Engineer: The target is a bacterial dinitrogenase iron-molybdenum cofactor biosynthesis domain-containing protein: MRFAVPITDGKVSTHFGHCSHFALFDVDEATKAIVGREVIPSPGHQPGFLPAWLAEEGVSVVIASGMGSRARAIFNENHIEVVIGALGDDPEKVVLDYMKGELTTGDNICDH

The starting binder is a nanobody: EVQLVESGGGLVQPGGSLRLSCAASGRTSGILEVGWFRQAPGKGRELVASIETADGETYYPDSVEGRFTISRDNAKRMVYLQMNSLRAEDTAVYYCAALVRTRDGPRKIYWGQGTQVTVSS

Backbone model:
């Protein structure tokens, strides 16, 4: 399974729509280990194109600290689960904590 | 299937202008949005303009805002990218892309083959 975490300057971004890159992690579901890592430039934060673009990259889960309701709905239409959580700065730790059931989920800080 | 064919690329001096064209054919009724992406050598593909089919709403990133303009002619199934005040960093392959609603599945992106734009003196 492949995770995407929005990042800027190597650190987890506050808003999904304002990131410069995505950190991609391939995780073996049986071992819960990261077996692959990639950083790709964001193609831009257009809420229509981005979910389809990430789906074509093989992403099945996005973990972010916030996301607008329109973008979240389009992700779900593309069979991408959106996890909103209280995230630290390290995107790899975010994915590992999620896999262990240790990620603290929080309110969407973008969507009021 | 949607087919997209770009044209209008070429060599231009800094400060110059080019107009790219994208012809759409096939099953175009499901197109939700059309965009222009570019990819420079060794870089990722980035969106530089888009236009929504339903309301004509446009988007531009800061890097091209005020220099690039996307427009459409629905009768001709054409989308255009006017590029003004071109800079060396605009050198890239430019791709037309269509975001399409599929009948039973996720939204899909169809890509054209790309057209080269080279900005150099």
């Amino acid at each position: 399974m492949r995770f995407a975490v929005p990042i800027t300057d190597g650190k987890v971004s506050t808003h999904f729509g304002h990131c410069s890159h995505f950190a991609l992690f391939d995780v073996d579901e049986a071992t819960k280990a990261i077996v692959g890592r990639e950083v790709i430039p964001s193609p831009g934060h257009q809420p229509g194109f981005l979910p389809a673009w990430l789906a074509e990259e093989g992403v099945s889960v996005v973990i972010a600290s916030g996301m607008g309701s329109r973008a979240r709905a389009i992700f779900n239409e593309n069979h991408i689960e959106v996890v909103i959580g209280a995230l630290g700065d390290d995107p790899e730790k975010v994915v590992l904590d999620y896999m262990k059931g240790e990620l603290t989920t929080g309110d969407n800080i973008c969507d009021h | 299937e949607v087919q997209l064919v770009e044209s209008g690329g070429g060599l231009v001096q800094p400060g110059g202008s080019l107009r790219l064209s994208c012809a759409a054919s096939g099953r175009t009724s499901g197109i939700l949005e059309v965009g222009w992406f570019r990819q420079a050598p060794g870089k990722g593909r980035e969106l530089v303009a888009s236009i929504e089919t339903a309301d004509g709403e446009t988007y531009y990133p800061d890097s091209v805002e005020g220099r690039f303009t996307i427009s459409r002619d629905n009768a001709k199934r054409m989308v255009y990218l006017q590029m003004n005040s071109l800079r060396a960093e605009d050198t890239a392959v430019y791709y037309c892309a269509a975001l399409v609603r599929t009948r039973d599945g996720p939204r899909k992106i169809y890509w054209g083959q790309g057209t080269q734009v080279t900005v150099s003196s």

Where do they meet?

Analyst: Numbering runs sequentially along each chain, without an antibody scheme. Target F49 lies against binder E33 in CDR1, framework F37, and A97, L99 and I109 in CDR3. Binder L47 forms a backbone hydrogen bond with target loop residue P43, while CDR3 reaches the target's helical E56, E77 and N78. Every structure and binding outcome here is computed rather than measured.

Engineer: Call the best design so far the template. Is binding up, down or flat after E33L?

Analyst: Flat, as predicted. Leucine gives up the hydrogen bond to target Q46 but adds contact with target G48, and binder L47 now touches target F49. These changes may cancel. E33 stays.

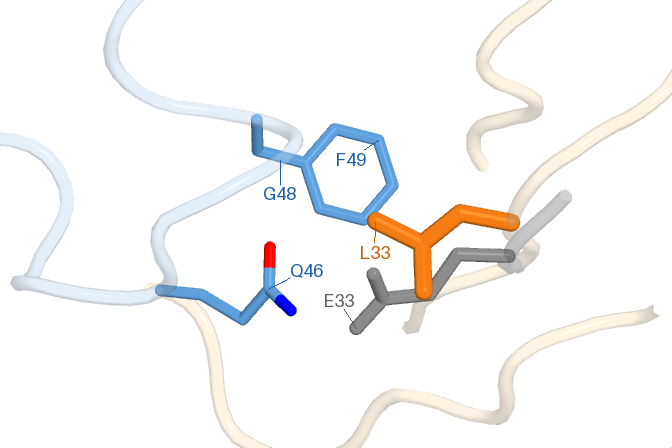
E33L beside target Q46, G48 and F49, with the old side chain gray, the new one orange and target residues blue. The close-ups each come from a single predicted structure, whose polar contacts are dashed; only those that persist from model to model count as bonds in the text.

Engineer: Does binding go down after G105F?

Analyst: No, predicted binding stays level. This CDR3 glycine only grazes target E77, and phenylalanine only grazes target H79, so the ring seems to find little surface to cover. G105 stays.

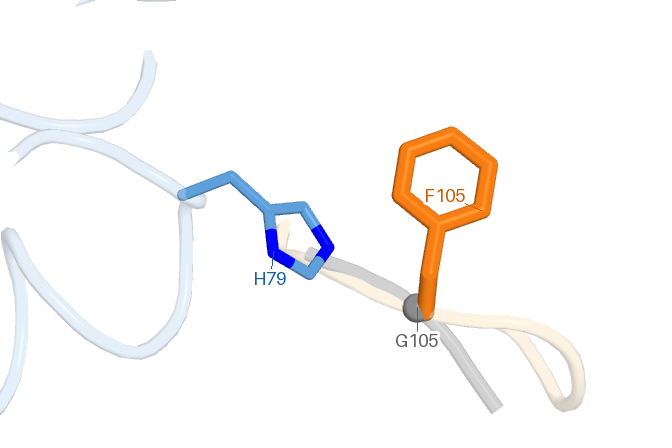
G105F with target H79.

Engineer: Does the R107Y mutant outperform the template?

Analyst: Yes, it is predicted to bind better. This CDR3 position trades a salt bridge with target E77 for packing against target I74 and E77, keeping its backbone hydrogen bond to N78. A ring may suit that helical surface. Elsewhere, binder E33 gains a salt bridge to target R70, binder W111 replaces I109 in hydrogen bonding to target E56, and binder P106 leaves target H79. R107Y joins the template.

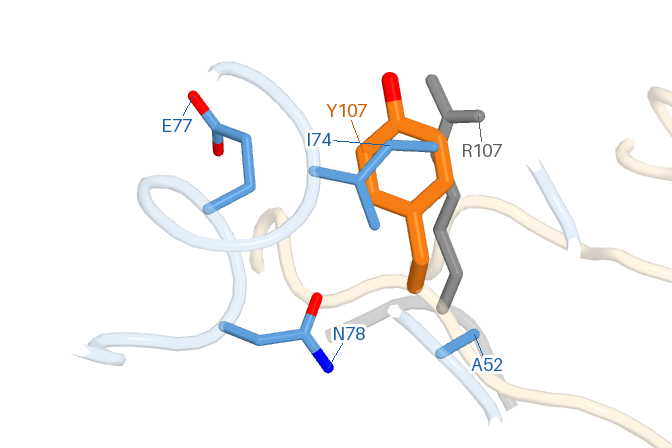
R107Y with target A52, I74, E77 and N78.

Engineer: Up, down or flat after K108L?

Analyst: Flat in the prediction. Neither side chain at this CDR3 position makes lasting contact with the target, which probably explains the indifference. K108 stays.

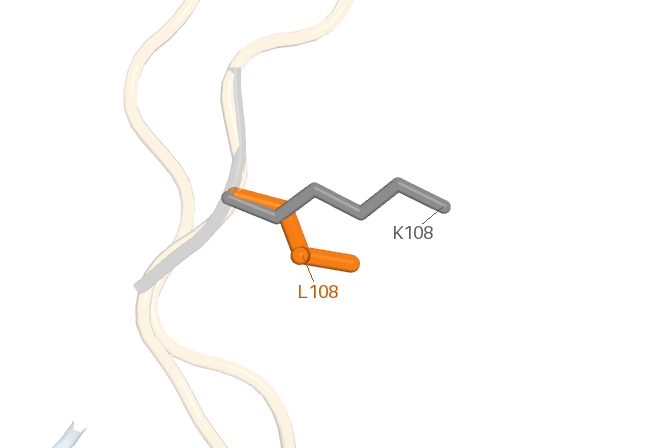
K108L, with no target residue close enough to draw.

Engineer: Does E33D lower binding?

Analyst: No, predicted binding rises. Aspartate keeps the same target partners: a hydrogen bond to Q46, packing against F49 and a salt bridge to R70. The contacts alone don't explain the gain, though a shorter acid may lose less freedom on binding. E33D is carried forward.

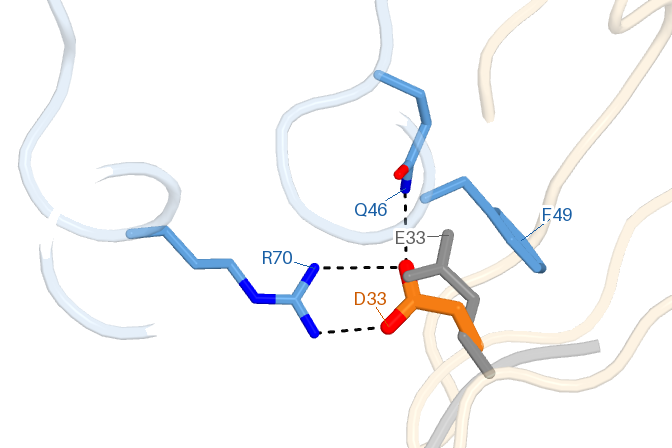
E33D with target Q46, F49 and R70.

Engineer: Is it fair to say I109N beats the template?

Analyst: No, the two are predicted to be on par. Isoleucine lies against target F49, A52, W53 and E56. Asparagine packs only against F49 and keeps the backbone hydrogen bond to E56, but it adds a hydrogen bond to the F49 backbone, which may compensate. I109 stays.

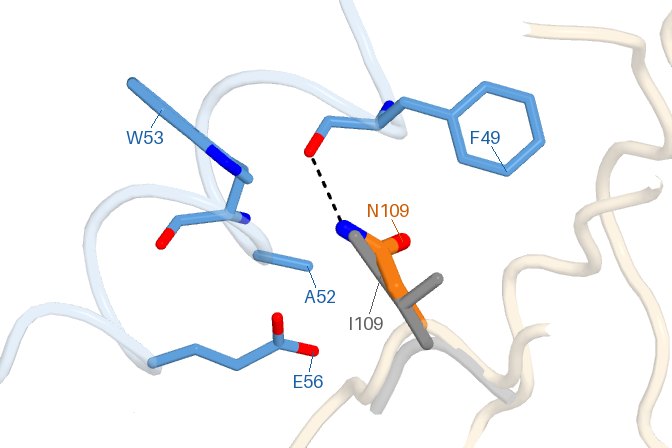
I109N with target F49, A52, W53 and E56.

Engineer: Which way does binding go after S50R?

Analyst: Down, by the prediction. The small CDR2 serine fits against target Q46 and F49. Arginine loses the Q46 contact and brings positive charge near target R70, probably causing repulsion. S50 stays.

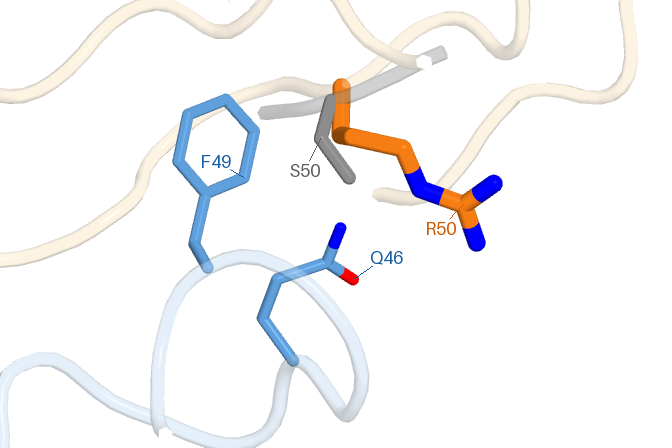
S50R with target Q46 and F49.

Engineer: Does binding fall with I109V?

Analyst: Yes, predicted binding falls. Valine retains contact with target F49 and A52 and the backbone hydrogen bond to E56, but no longer packs against W53 or E56. One carbon shorter, it apparently gives up surface with nothing in return. The template is unchanged.

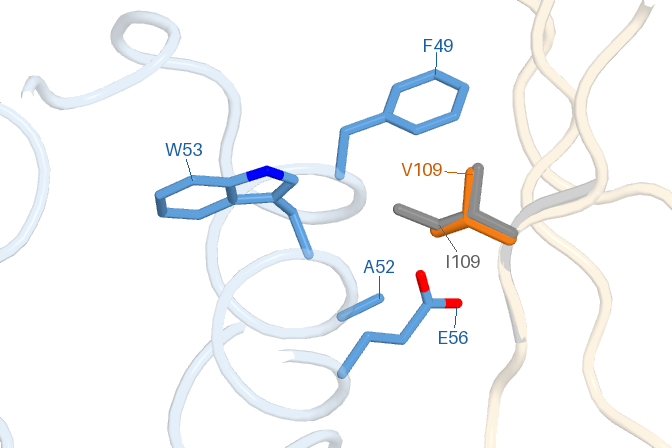
I109V with target F49, A52, W53 and E56.

Engineer: Does the D33W mutant outperform the template?

Analyst: No, it is predicted to bind far worse. Tryptophan still hydrogen bonds to target Q46 and touches F49, but cannot form the salt bridge to R70. Binder L47 also loses its backbone bond to target P43, and binder S50 and A97 lose target F49, suggesting that the bulky ring displaces its neighbours. D33 stays.

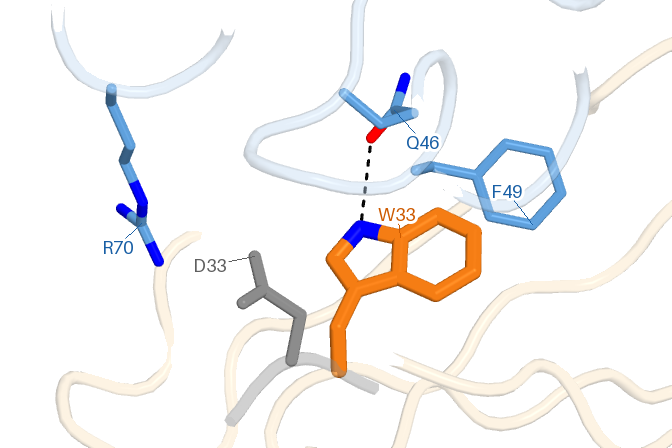
D33W with target Q46, F49 and R70.

Engineer: Up, down or flat for I109T?

Analyst: Predicted binding is down. Threonine keeps only the packing against target F49 and the backbone bond to E56. It sheds the same contacts as asparagine without gaining the extra hydrogen bond, which may be why they fare differently. Isoleucine remains.

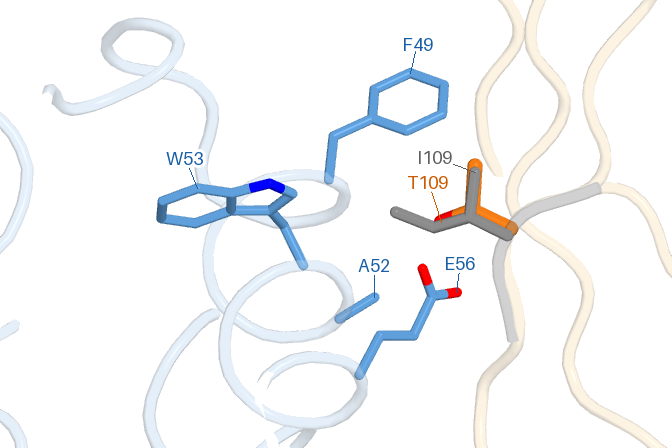
I109T with target F49, A52, W53 and E56.

Engineer: Does R101K weaken binding?

Analyst: No, computed binding holds level. Both residues form a salt bridge from CDR3 to target E77, so either positive side chain seems to serve. R101 stays.

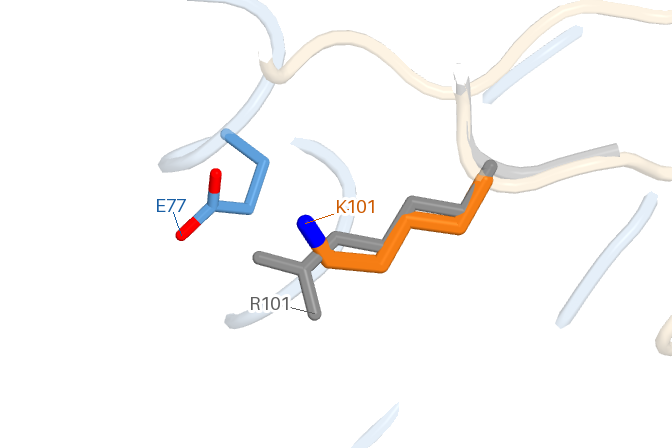
R101K with target E77.

Engineer: Is P106I an improvement on the template?

Analyst: Yes, it is expected to bind better. The CDR3 proline only brushes target E77 and N78, whereas isoleucine settles against N78. Its side chain probably reaches surface that the compact proline ring cannot, and a freer backbone may also help. P106I joins the template.

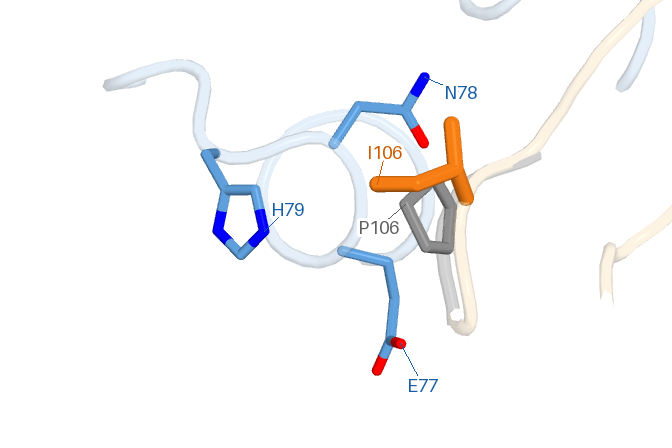
P106I with target E77, N78 and H79.

Engineer: Is binding up, down or flat after L99R?

Analyst: Sharply down in the prediction. Arginine keeps leucine's contacts with target G48 and F49 and adds A52, while binder Y107 gains a hydrogen bond to target E77. However, binder D33 loses its salt bridge to target R70, and binder S50 loses its hydrogen bond and packing with target Q46. A long, positive side chain near R70 plausibly disrupts this polar network. L99 stays.

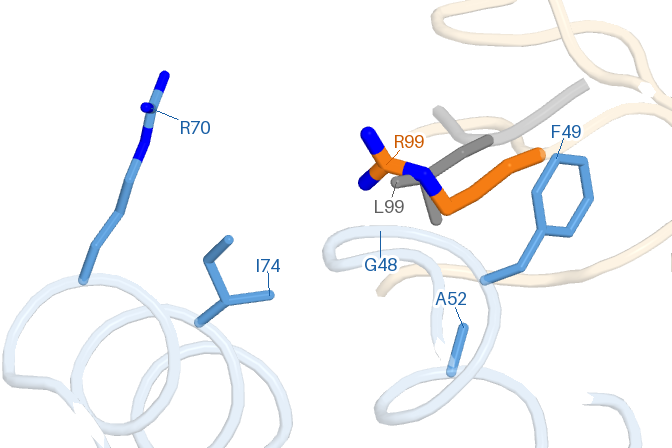
L99R with target G48, F49, A52, R70 and I74.

Engineer: Does binding drop after V34L?

Analyst: No, it is modelled as level. Either residue at this CDR1 position only skims target F49, so the extra carbon appears to add little. V34 stays.

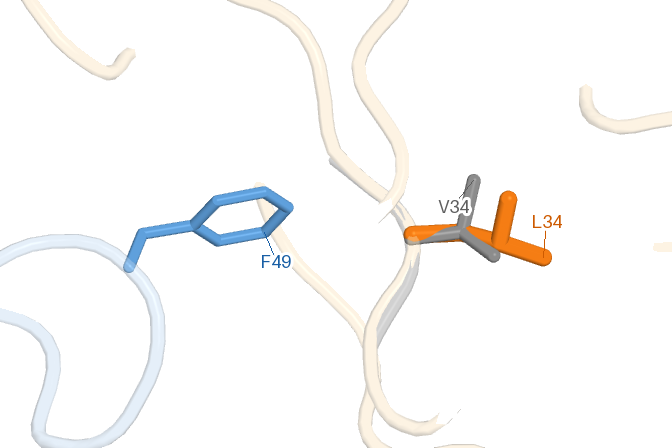
V34L with target F49.

Engineer: Does the Y59F mutant beat the template?

Analyst: No, predicted binding is on par. Both rings rest against target Q46 and P47, suggesting that the hydroxyl of this CDR2 tyrosine is dispensable. Y59 stays.

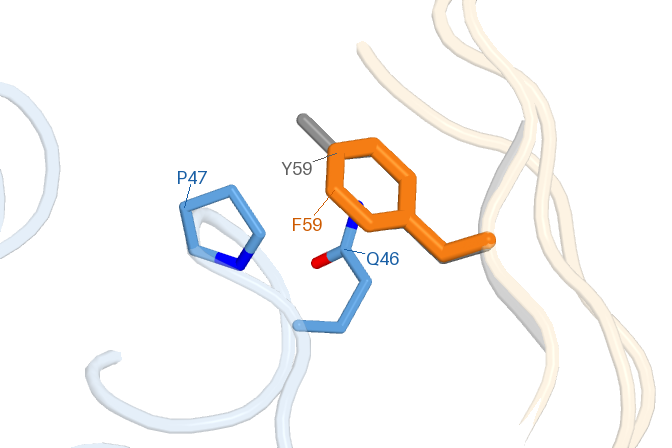
Y59F with target Q46 and P47.

Engineer: Up, down or flat with L99F?

Analyst: Down, as computed. Phenylalanine adds target A52 to the G48 and F49 contacts, but binder D33 again loses target R70, and binder S50 loses target Q46. Since a neutral ring breaks the same contacts as arginine, bulk is the likely shared problem, with charge perhaps deepening arginine's penalty. Leucine remains.

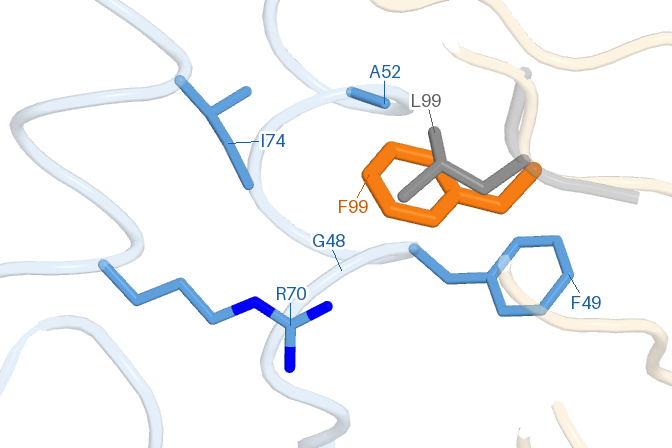
L99F with target G48, F49, A52, R70 and I74.

Engineer: Does binding go down after S50G?

Analyst: Yes, predicted binding declines. In this template, serine hydrogen bonds to target Q46 and packs against Q46 and F49. Glycine keeps none of that, and binder Y59 loses contact with target P47. Taken with S50R, this suggests that the position needs a small side chain that can engage Q46. S50 stays.

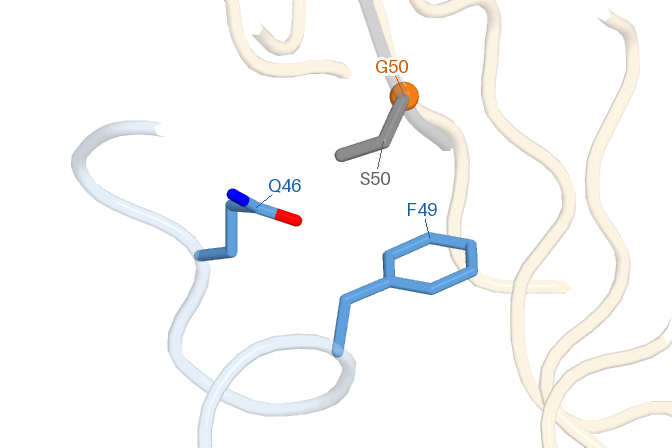
S50G with target Q46 and F49.

Engineer: Which design comes out best overall?

Analyst: The one carrying R107Y, E33D and P106I. It is predicted to bind far better than the starting nanobody, and its interface is modelled with confidence. Its sequence is: EVQLVESGGGLVQPGGSLRLSCAASGRTSGILDVGWFRQAPGKGRELVASIETADGETYYPDSVEGRFTISRDNAKRMVYLQMNSLRAEDTAVYYCAALVRTRDGIYKIYWGQGTQVTVSS

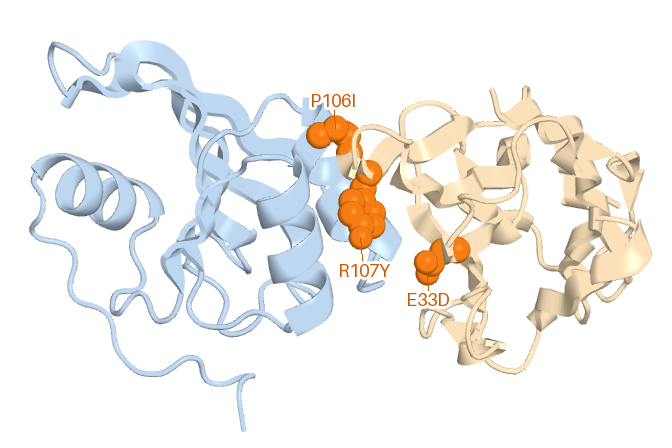
The whole final complex, with the target pale blue, the binder pale orange and the side chains that differ from the start as orange spheres.

Engineer: What does this target want from a binder?

Analyst: The predictions favor a close fit around target F49, supplied by binder F37, A97, L99 and I109, next to a polar network. There, a short acid at binder 33 engages target Q46 and R70, serine at binder 50 hydrogen bonds to Q46, and binder E52 adds another salt bridge to R70. The target loop is also held by binder L47's backbone at P43 and by an aromatic ring at binder 59 against Q46 and P47.

Along target I74, E77 and N78, they favor tyrosine at binder 107 and isoleucine at 106, with arginine or lysine equally acceptable at 101. Binder 109 suits isoleucine's reach or asparagine's added hydrogen bond, while the mutations tried at 34, 105 and 108 make little difference.

They disfavor tryptophan at binder 33, side chains bulkier than leucine at 99, arginine or glycine at 50, and valine or threonine at 109. An added contact seems a poor trade when it costs the binder its hold on target Q46 and R70.